# Substitutions in a minibinder designed against a bacterial Dabb family protein

Target, a bacterial Dabb family protein: MFIHNVYFWLAIGLDNEAIVAFEEGLESLCQSPPVKSGYYGTPADTHRDVVVNNYSYGMVLIFDDKAGQDAYQVGEVHQCFVAQHMSKWERVVVYDIQTQ

Starting binder, 80 residues: HNHSRELRALFARLAASEKKRAELRSILKNFEILEERYFGENGLGEEPLAAAHPLYAGMTKEIFSSVKNYGRRVLERAEQ

Structure prediction before any mutation:
Amino acid sequence: MFIHNVYFWLAIGLDNEAIVAFEEGLESLCQSPPVKSGYYGTPADTHRDVVVNNYSYGMVLIFDDKAGQDAYQVGEVHQCFVAQHMSKWERVVVYDIQTQ
Amino acid sequence: HNHSRELRALFARLAASEKKRAELRSILKNFEILEERYFGENGLGEEPLAAAHPLYAGMTKEIFSSVKNYGRRVLERAEQ
């Protein structure tokens, strides 16, 4: 499997409408082909030195393989998401996992 | 290369759908913000924009403005 992990730090001062639209965008990504399973949320209430909990949203997209991820990257839903929302984040970190 | 052709095709498809015109309008607002941030008077420049996301790789000020203006034109025609 190929697991695409994305963590967003949103700009301070986004109004509620902008945040709702961003969440709807994440939901659309999670449900877009060829995503097998997708989830998003906010940092869990966990506090150890190794825990990064200062991001705004995390998203996990699961694909059957890297080809699925490649198709997602050039897909309309993903391009629309980036085109619509990129100005809203100040930082993004991606961890791509190829399962053993 | 750059994704200007793909973005124009996306904008045309969104403009053609009455349900999706709000998305195109939102995208164009975002493009205004990015244009000022990366290509305005004190803009960060082409290379930082490309680093921000691959969708914008290879987009010069002129290409970015042209794609944005195309989006505005197709939206205006669809709303008439």
């Amino acid at each position: 499997m190929f697991i695409h992990n994305v963590y967003f730090w949103l700009a301070i001062g986004l109004d509620n409408e902008a945040i709702v639209a961003f969440e709807e965008g994440l939901e659309s990504l999670c449900q877009s082909p060829p995503v097998k399973s997708g989830y998003y949320g906010t940092p869990a209430d966990t506090h150890r030195d190794v825990v990064v909990n200062n991001y705004s949203y995390g998203m996990v997209l699961i694909f059957d393989d890297k080809a699925g991820q490649d198709a997602y990257q050039v897909g309309e839903v993903h391009q629309c998401f980036v085109a619509q929302h990129m100005s809203k984040w100040e930082r993004v970190v991606v961890y791509d996992i190829q399962t053993q | 290369h750059n994704h200007s052709r793909e973005l124009r095709a996306l904008f045309a498809r969104l403009a053609a759908s009455e349900k999706k015109r709000a998305e195109l309008r939102s995208i164009l607002k975002n493009f205004e913000i990015l244009e000022e941030r990366y290509f305005g008077e004190n803009g960060l420049g082409e290379e930082p924009l490309a680093a921000a996301h691959p969708l914008y790789a290879g987009m010069t000020k002129e290409i970015f403005s042209s794609v944005k203006n195309y989006g505005r034109r197709v939206l205006e025609r669809a709303e008439q």

The site centred on a helical stretch of the target, from Glu76 to Ser87, followed by a strand. The binder approached it with its first two helices, the end of its third and the following loop. All structures and binding outcomes here were computed, and none was measured.

Each variant was built from the running best, initially the starting binder, which changed only where stated. Below, residues numbered up to 70 belong to the binder and higher numbers to the target.

## Tryptophan in place of Glu6

Glu6, in the first helix, only grazed the target's Gln79. In the model, tryptophan here appeared to leave the binder worse at binding. No reliable bound pose emerged, so the cause was unclear, although the bulky ring may have fitted poorly at the interface edge.

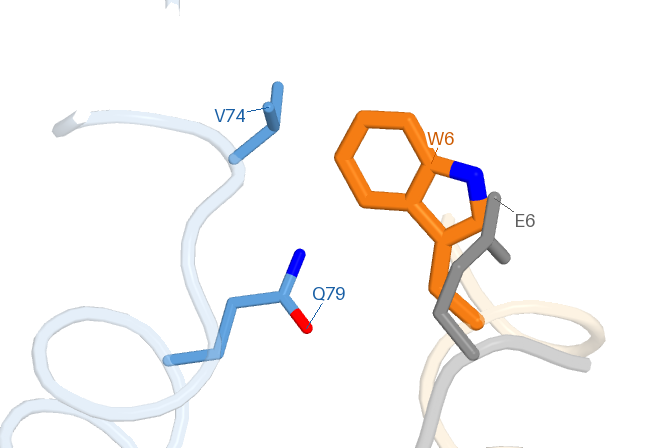
Tryptophan (orange) in place of Glu6 (gray), with target Val74 and Gln79 (blue). These views use one predicted model apiece and draw its polar contacts as dashes; the description keeps to bonds found in a majority of the models.

## Serine in place of Asn30

Asn30, in the second helix, lay against Gln84 and hydrogen-bonded to Ser87 and the backbone of Ala83 and Ser87. The serine variant was predicted to be much the stronger binder and became the running best. Serine kept all but the Ser87 backbone bond, and the binder's Lys20 gained a salt bridge to Glu76. The shorter side chain probably let the helices sit together more comfortably.

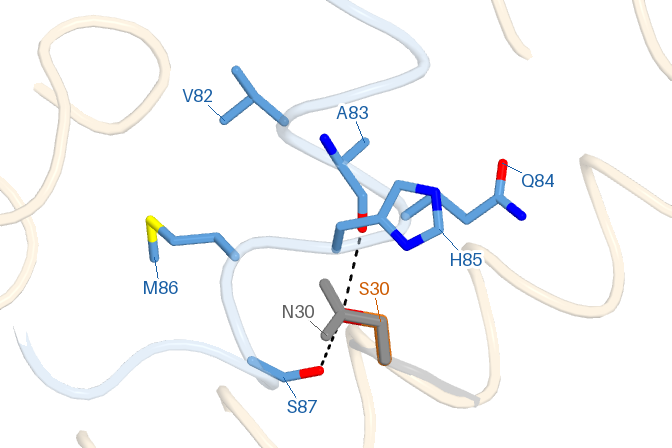
Serine in place of Asn30, with target Val82 through Ser87.

## Glutamate in place of Leu34

Leu34, one turn further along, rested on Met86 and Ser87. With glutamate there, the modelled binder appeared to bind far less tightly. It had no dependable pose. Burying a charge against the nonpolar methionine was plausibly costly.

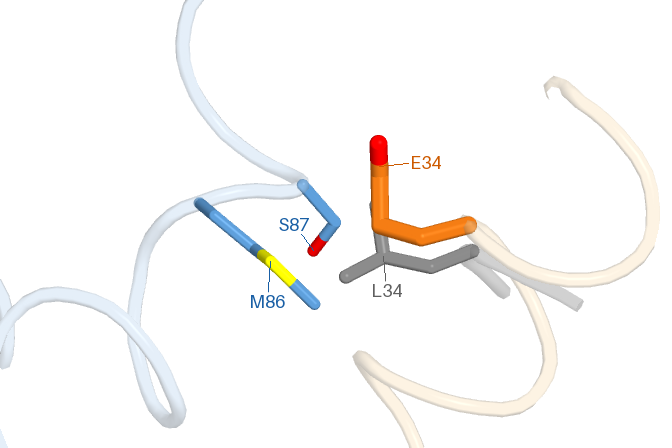
Glutamate in place of Leu34, with target Met86 and Ser87.

## Lysine in place of Glu23 and alanine in place of Pro48

Glu23, in the second helix, brushed Cys80 and Gln84, while Pro48, in the third, had no lasting target contact. The pair made the binder superior to the running best in predicted binding, and both were retained. Lys23 packed against Cys80, presumably through its hydrocarbon stem, and Ala48 stayed clear of the target. Their contributions could not be separated.

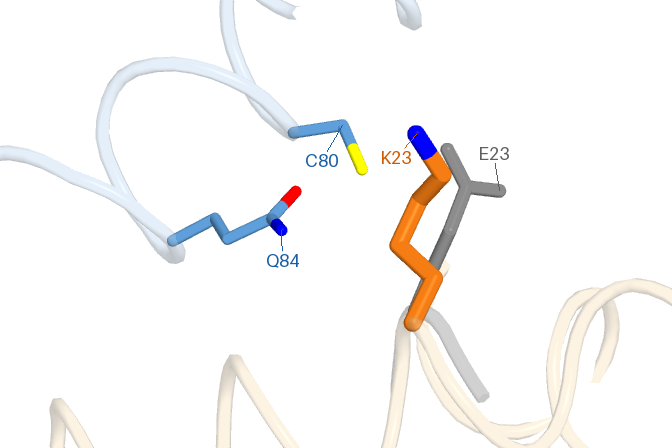
Lysine in place of Glu23, with target Cys80 and Gln84.

## Leucine in place of Lys23

Lys23 leaned on Cys80. Leucine in its place seemed to leave predicted affinity higher and was carried forward. It packed on both Cys80 and Gln84, suggesting that a branched, uncharged side chain covered this patch better.

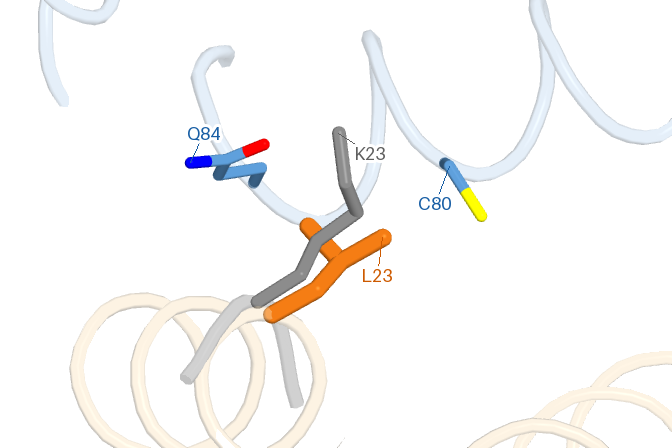
Leucine in place of Lys23, with target Cys80 and Gln84.

## Asparagine in place of Ser30

Ser30 lay against Gln84 and bonded to Ser87 and the Ala83 backbone. The variant restoring asparagine was computed to be a much weaker binder than the running best. Asparagine kept these contacts and added others, while the binder's Tyr56 gained packing on Val82 and Leu55 lost Gln79. The contacts did not explain the drop, but the result again suggested limited room at position 30.

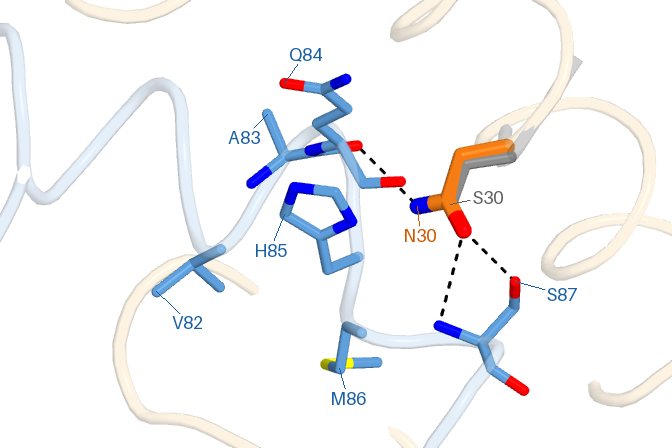
Asparagine in place of Ser30, with target Val82 through Ser87.

## Proline in place of Glu41

Glu41 sat in a loop with no persistent target contact. In the model, proline appeared to leave binding no better or worse. It too stayed off the target, and the loop apparently tolerated its rigidity.

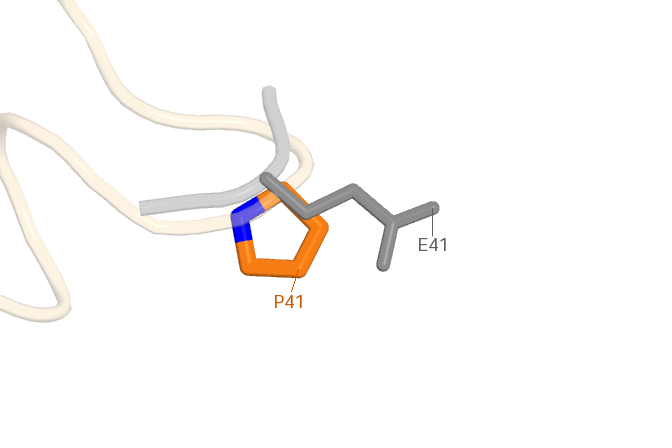
Proline in place of Glu41, with no target residue close enough to draw.

## Phenylalanine in place of Tyr70

Tyr70, in the fourth helix, lay outside the interface. The phenylalanine variant was predicted to be neither stronger nor weaker. The ring remained away from the target, so the lost hydroxyl presumably mattered little.

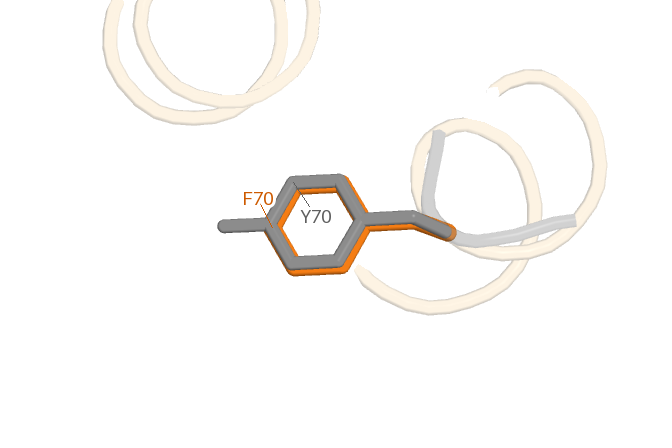
Phenylalanine in place of Tyr70, with no target residue close enough to draw.

## Threonine, valine, isoleucine and arginine in place of Leu23, Ser30, Phe31 and Leu34

All four lined the second helix. Leu23 covered Cys80 and Gln84, Ser30 bonded to Ala83 and Ser87, Phe31 rested on Ala83, and Leu34 met Met86 and Ser87. With these substitutions, the binder was predicted to bind far less tightly. No credible pose remained and no single cause could be assigned, although valine lacked serine's hydroxyl and arginine brought charge toward Met86.

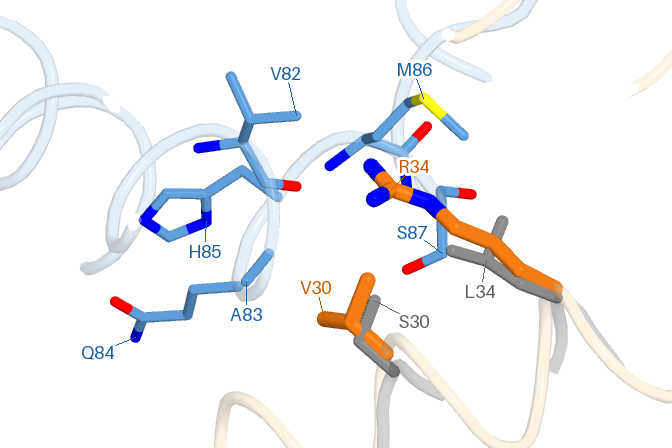
Valine and arginine in place of Ser30 and Leu34, overlaid on the earlier design's pose, with target Val82 through Ser87.

## Serine in place of Ala22 and aspartate in place of Leu55

Ala22, in the second helix, had no regular target contact, whereas the loop residue Leu55 packed on Gln79 and Val82. The pair made predicted binding far inferior to that of the running best. Ser22 stayed off the target, and Asp55 only skimmed Gln73, His78 and Val82. The binder's His53 shifted from Val82 to Met86 and Trp89, and Ala52 lost Met86. Loop packing may have been surrendered without compensation, but neither substitution was isolated.

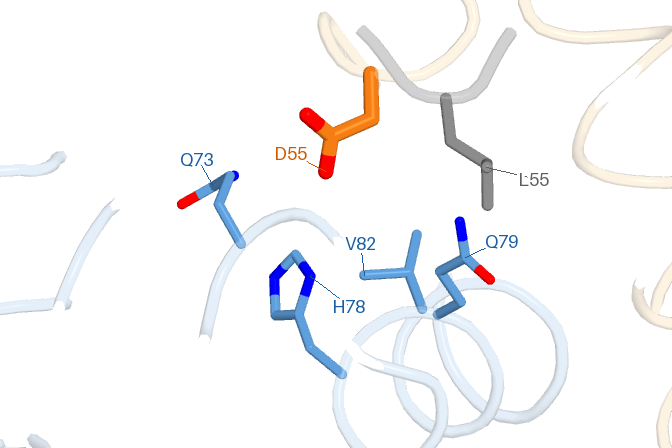
Aspartate in place of Leu55, with target Gln73, His78, Gln79 and Val82.

## Alanine, glutamate, aspartate and aspartate in place of Leu34, Ala51, Leu55 and Asn69

Leu34 contacted Met86 and Ser87, and Leu55 contacted Gln79 and Val82. Ala51 and Asn69 made no sustained target contact. Together, the substitutions seemed to leave predicted affinity higher, and all four entered the running best.

Ala34 still touched Met86, Glu51 grazed Val92, and Asp69 stayed away. This time Asp55 hydrogen-bonded to Gln73 and packed on Val82. Ser30 gained a bond to the Ser87 backbone and Phe31 reached Met86, although Ser26 lost Gln84 and Ala52 lost Met86. The smaller residue at 34 may have let the helix reseat, but credit belonged to the set.

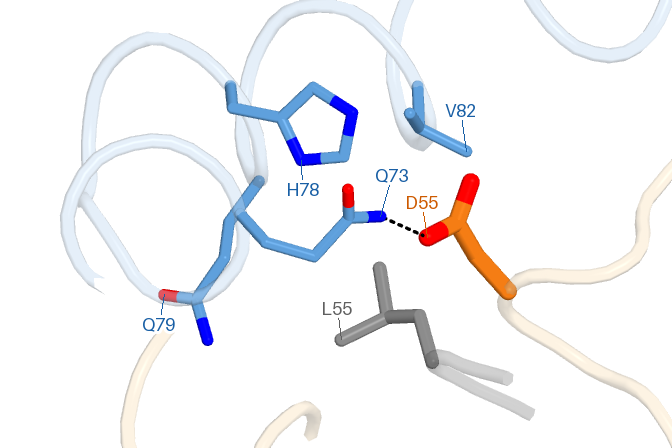
Aspartate in place of Leu55, with target Gln73, His78, Gln79 and Val82.

## Phenylalanine in place of Tyr56

Tyr56, in the same loop as Asp55, packed on Val82 and Met86 and bonded to the Ala83 backbone. The phenylalanine variant was modelled as a weaker binder than the running best. The ring kept its packing, but the bond vanished, as did Asp55's contacts and Arg37's packing on Glu90. Although His53 gained a bond to the Trp89 backbone, the hydroxyl had probably helped anchor the loop.

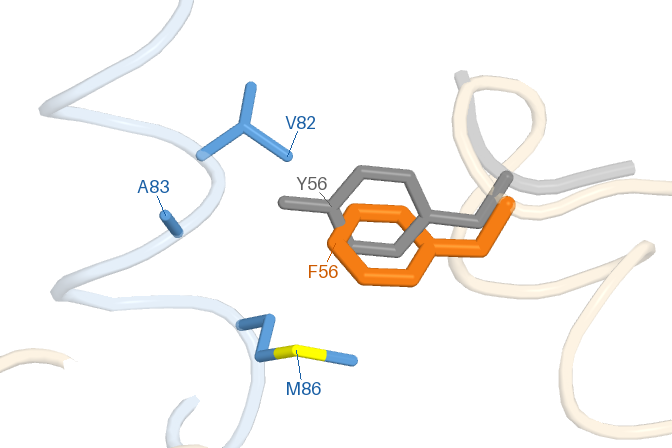
Phenylalanine in place of Tyr56, with target Val82, Ala83 and Met86.

## Asparagine in place of Leu10

Leu10, in the first helix, covered Glu76, Gln79 and Cys80. In the model, asparagine appeared to leave the binder far worse at binding. It hardly reached Gln79 and Cys80, and the salt bridge from Arg13 to Glu76 disappeared. Leucine's nonpolar bulk had probably held this helix against the target.

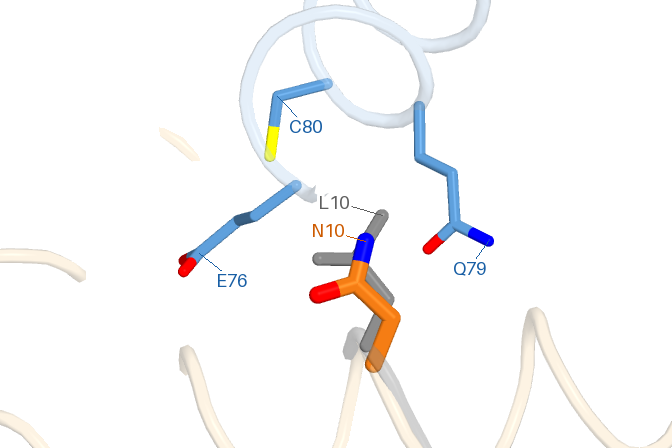
Asparagine in place of Leu10, with target Glu76, Gln79 and Cys80.

## Lysine in place of Glu6 and methionine in place of Ile33

Glu6 brushed Gln79, and Ile33, in the second helix, packed on Ser87. This variant was predicted to be much the weaker binder. Lys6 and Met33 made only glancing contact with those partners. Ser30 lost both bonds to Ser87 and Leu23 lost Gln84, while Ser26 gained Gln84 and Ile27 gained Cys80. The second helix may have shifted, though either substitution could have been responsible.

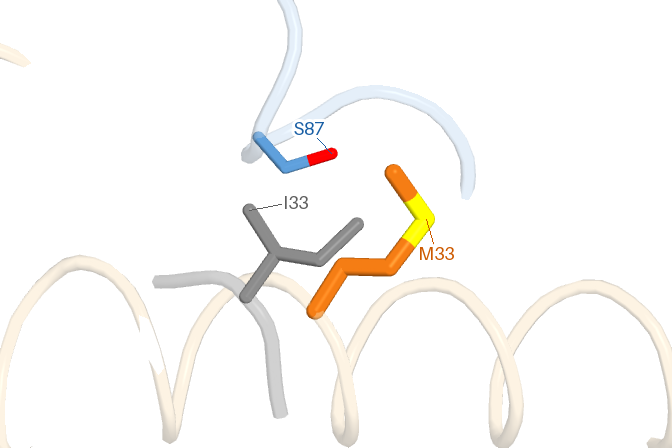
Methionine in place of Ile33, with target Ser87.

## Valine in place of Ile33 and tyrosine in place of Ala52

Ile33 rested on Ser87. Ala52, ending the third helix, packed on Glu90 and bonded through its backbone to Trp89. With both substitutions, the computed binder appeared to bind far less tightly. Val33 still met Ser87, but Tyr52 only skimmed Trp89, Glu90 and Val92. Ser30 again lost its Ser87 bonds, and Arg37 its packing on Glu90. Crowding by tyrosine was one possible cause, and weaker support from valine another.

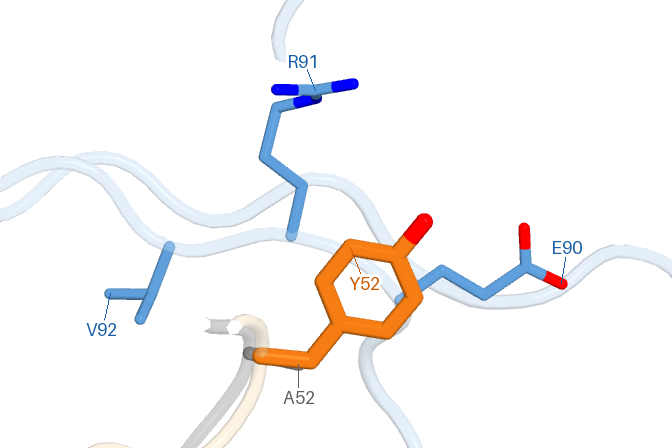
Tyrosine in place of Ala52, with target Glu90, Arg91 and Val92.

## Isoleucine, arginine, leucine and asparagine in place of Leu23, Phe31, Arg37 and Asp55

Leu23 covered Cys80 and Gln84, and Phe31 covered Ala83 and Met86. Arg37 bonded to the Ser87 backbone and formed a salt bridge with Glu90, while Asp55 met Gln73 and Val82. The set made the binder far inferior to the running best in predicted binding. No convincing pose was found. Placing charge on a nonpolar patch and removing a salt bridge could both have contributed.

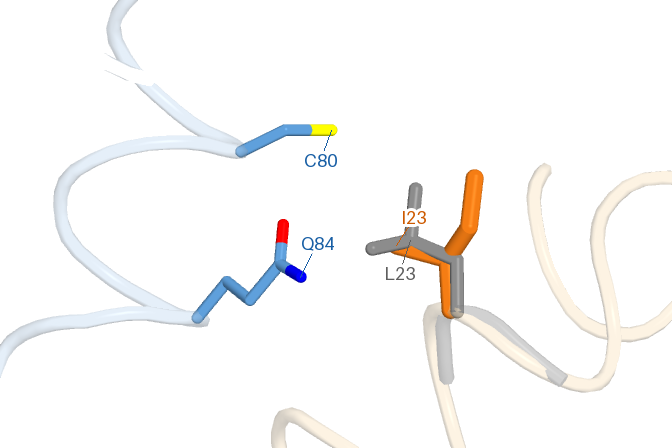
Isoleucine in place of Leu23, overlaid on the earlier design's pose, with target Cys80 and Gln84.

## Serine, asparagine, phenylalanine and alanine in place of Ala16, Ser30, Tyr56 and Ser66

Ala16 and Ser66 lay off the interface. Ser30 bonded to the backbone of Ala83, Gln84 and Ser87, and Tyr56 to that of Ala83. The combination seemed to leave predicted affinity lower. Asn30 spread onto His85 and Met86 but lacked the Gln84 bond, and Phe56 lacked the Ala83 bond. Phe31 lost Met86 and Arg37 lost Glu90, despite new bonds from Arg13 and Ser26. Asn30 and Phe56 were the likely causes, since each had been unfavorable alone.

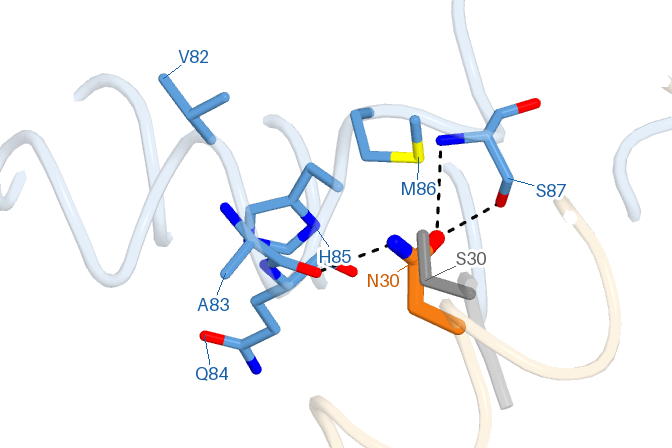
Asparagine in place of Ser30, with target Val82 through Ser87.

## Glutamine, valine, valine and tryptophan in place of Glu6, Leu10, Leu14 and Phe64

Glu6 grazed Gln79, Leu10 covered Glu76, Gln79 and Cys80, and Leu14 met Cys80. Phe64, in the fourth helix, touched Met86. This variant was predicted to be a much weaker binder than the running best. Gln6 and Trp64 kept the old contacts, but Val10 retained only Gln79, Val14 scarcely reached Cys80, and Phe31 lost Met86. The valines were plausibly too short, although neither was tested alone.

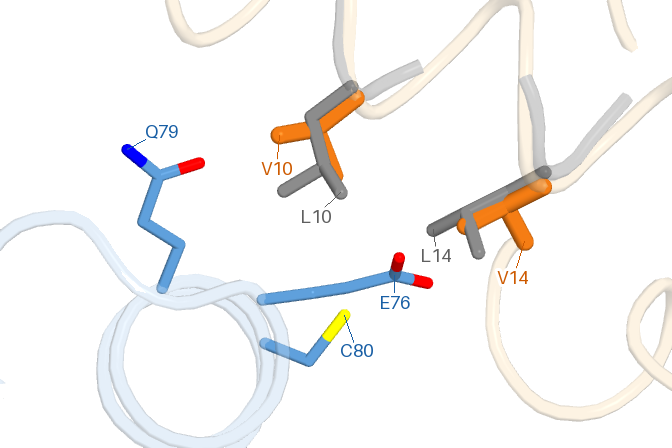
Valines in place of Leu10 and Leu14, with target Glu76, Gln79 and Cys80.

## Methionine in place of Phe31

Phe31 packed on Ala83 and Met86. In the model, methionine appeared to leave the binder far worse at binding. It merely brushed Met86, and Tyr56 lost its bond to Ala83, although His53 gained one to the Trp89 backbone. A flexible chain apparently could not replace the broad, rigid ring.

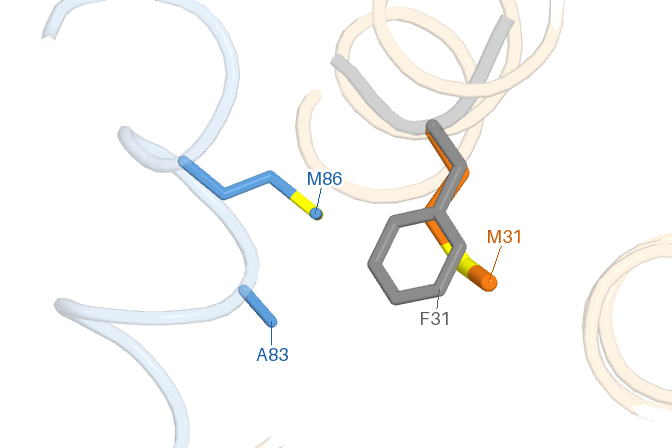
Methionine in place of Phe31, with target Ala83 and Met86.

## The final design

The best design overall carried Leu23, Ser30, Ala34, Ala48, Glu51, Asp55 and Asp69. It was predicted to bind far better than the starting binder, with a confidently modelled interface.

Final sequence: HNHSRELRALFARLAASEKKRALLRSILKSFEIAEERYFGENGLGEEALAEAHPDYAGMTKEIFSSVKDYGRRVLERAEQ

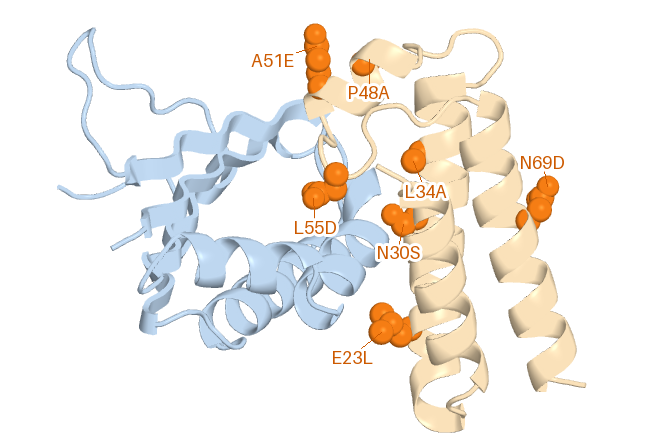
The final complex, with the target pale blue, the binder pale orange and side chains differing from the start as orange spheres.

## What the predictions favored

The predictions favored nonpolar cover for two target patches: leucines at binder positions 10, 14 and 23 around Cys80, and aromatic rings at 31 and 56 over Val82, Ala83 and Met86. Position 30 did best with a small hydrogen-bonding serine, and position 56 with tyrosine's hydroxyl. Ile33 against Ser87, small residues at 34 and 52, and Asp55 near Gln73 belonged to the best arrangement, though their individual value was not isolated. At the margins, Arg13 and Lys20 paired with the target's Glu76, and Arg37 with Glu90.

The predictions argued against tryptophan at 6, asparagine at 10 or 30, methionine at 31, glutamate at 34 and removal of the Tyr56 hydroxyl. Single substitutions away from the interface, at 41 and 70, made no appreciable predicted difference.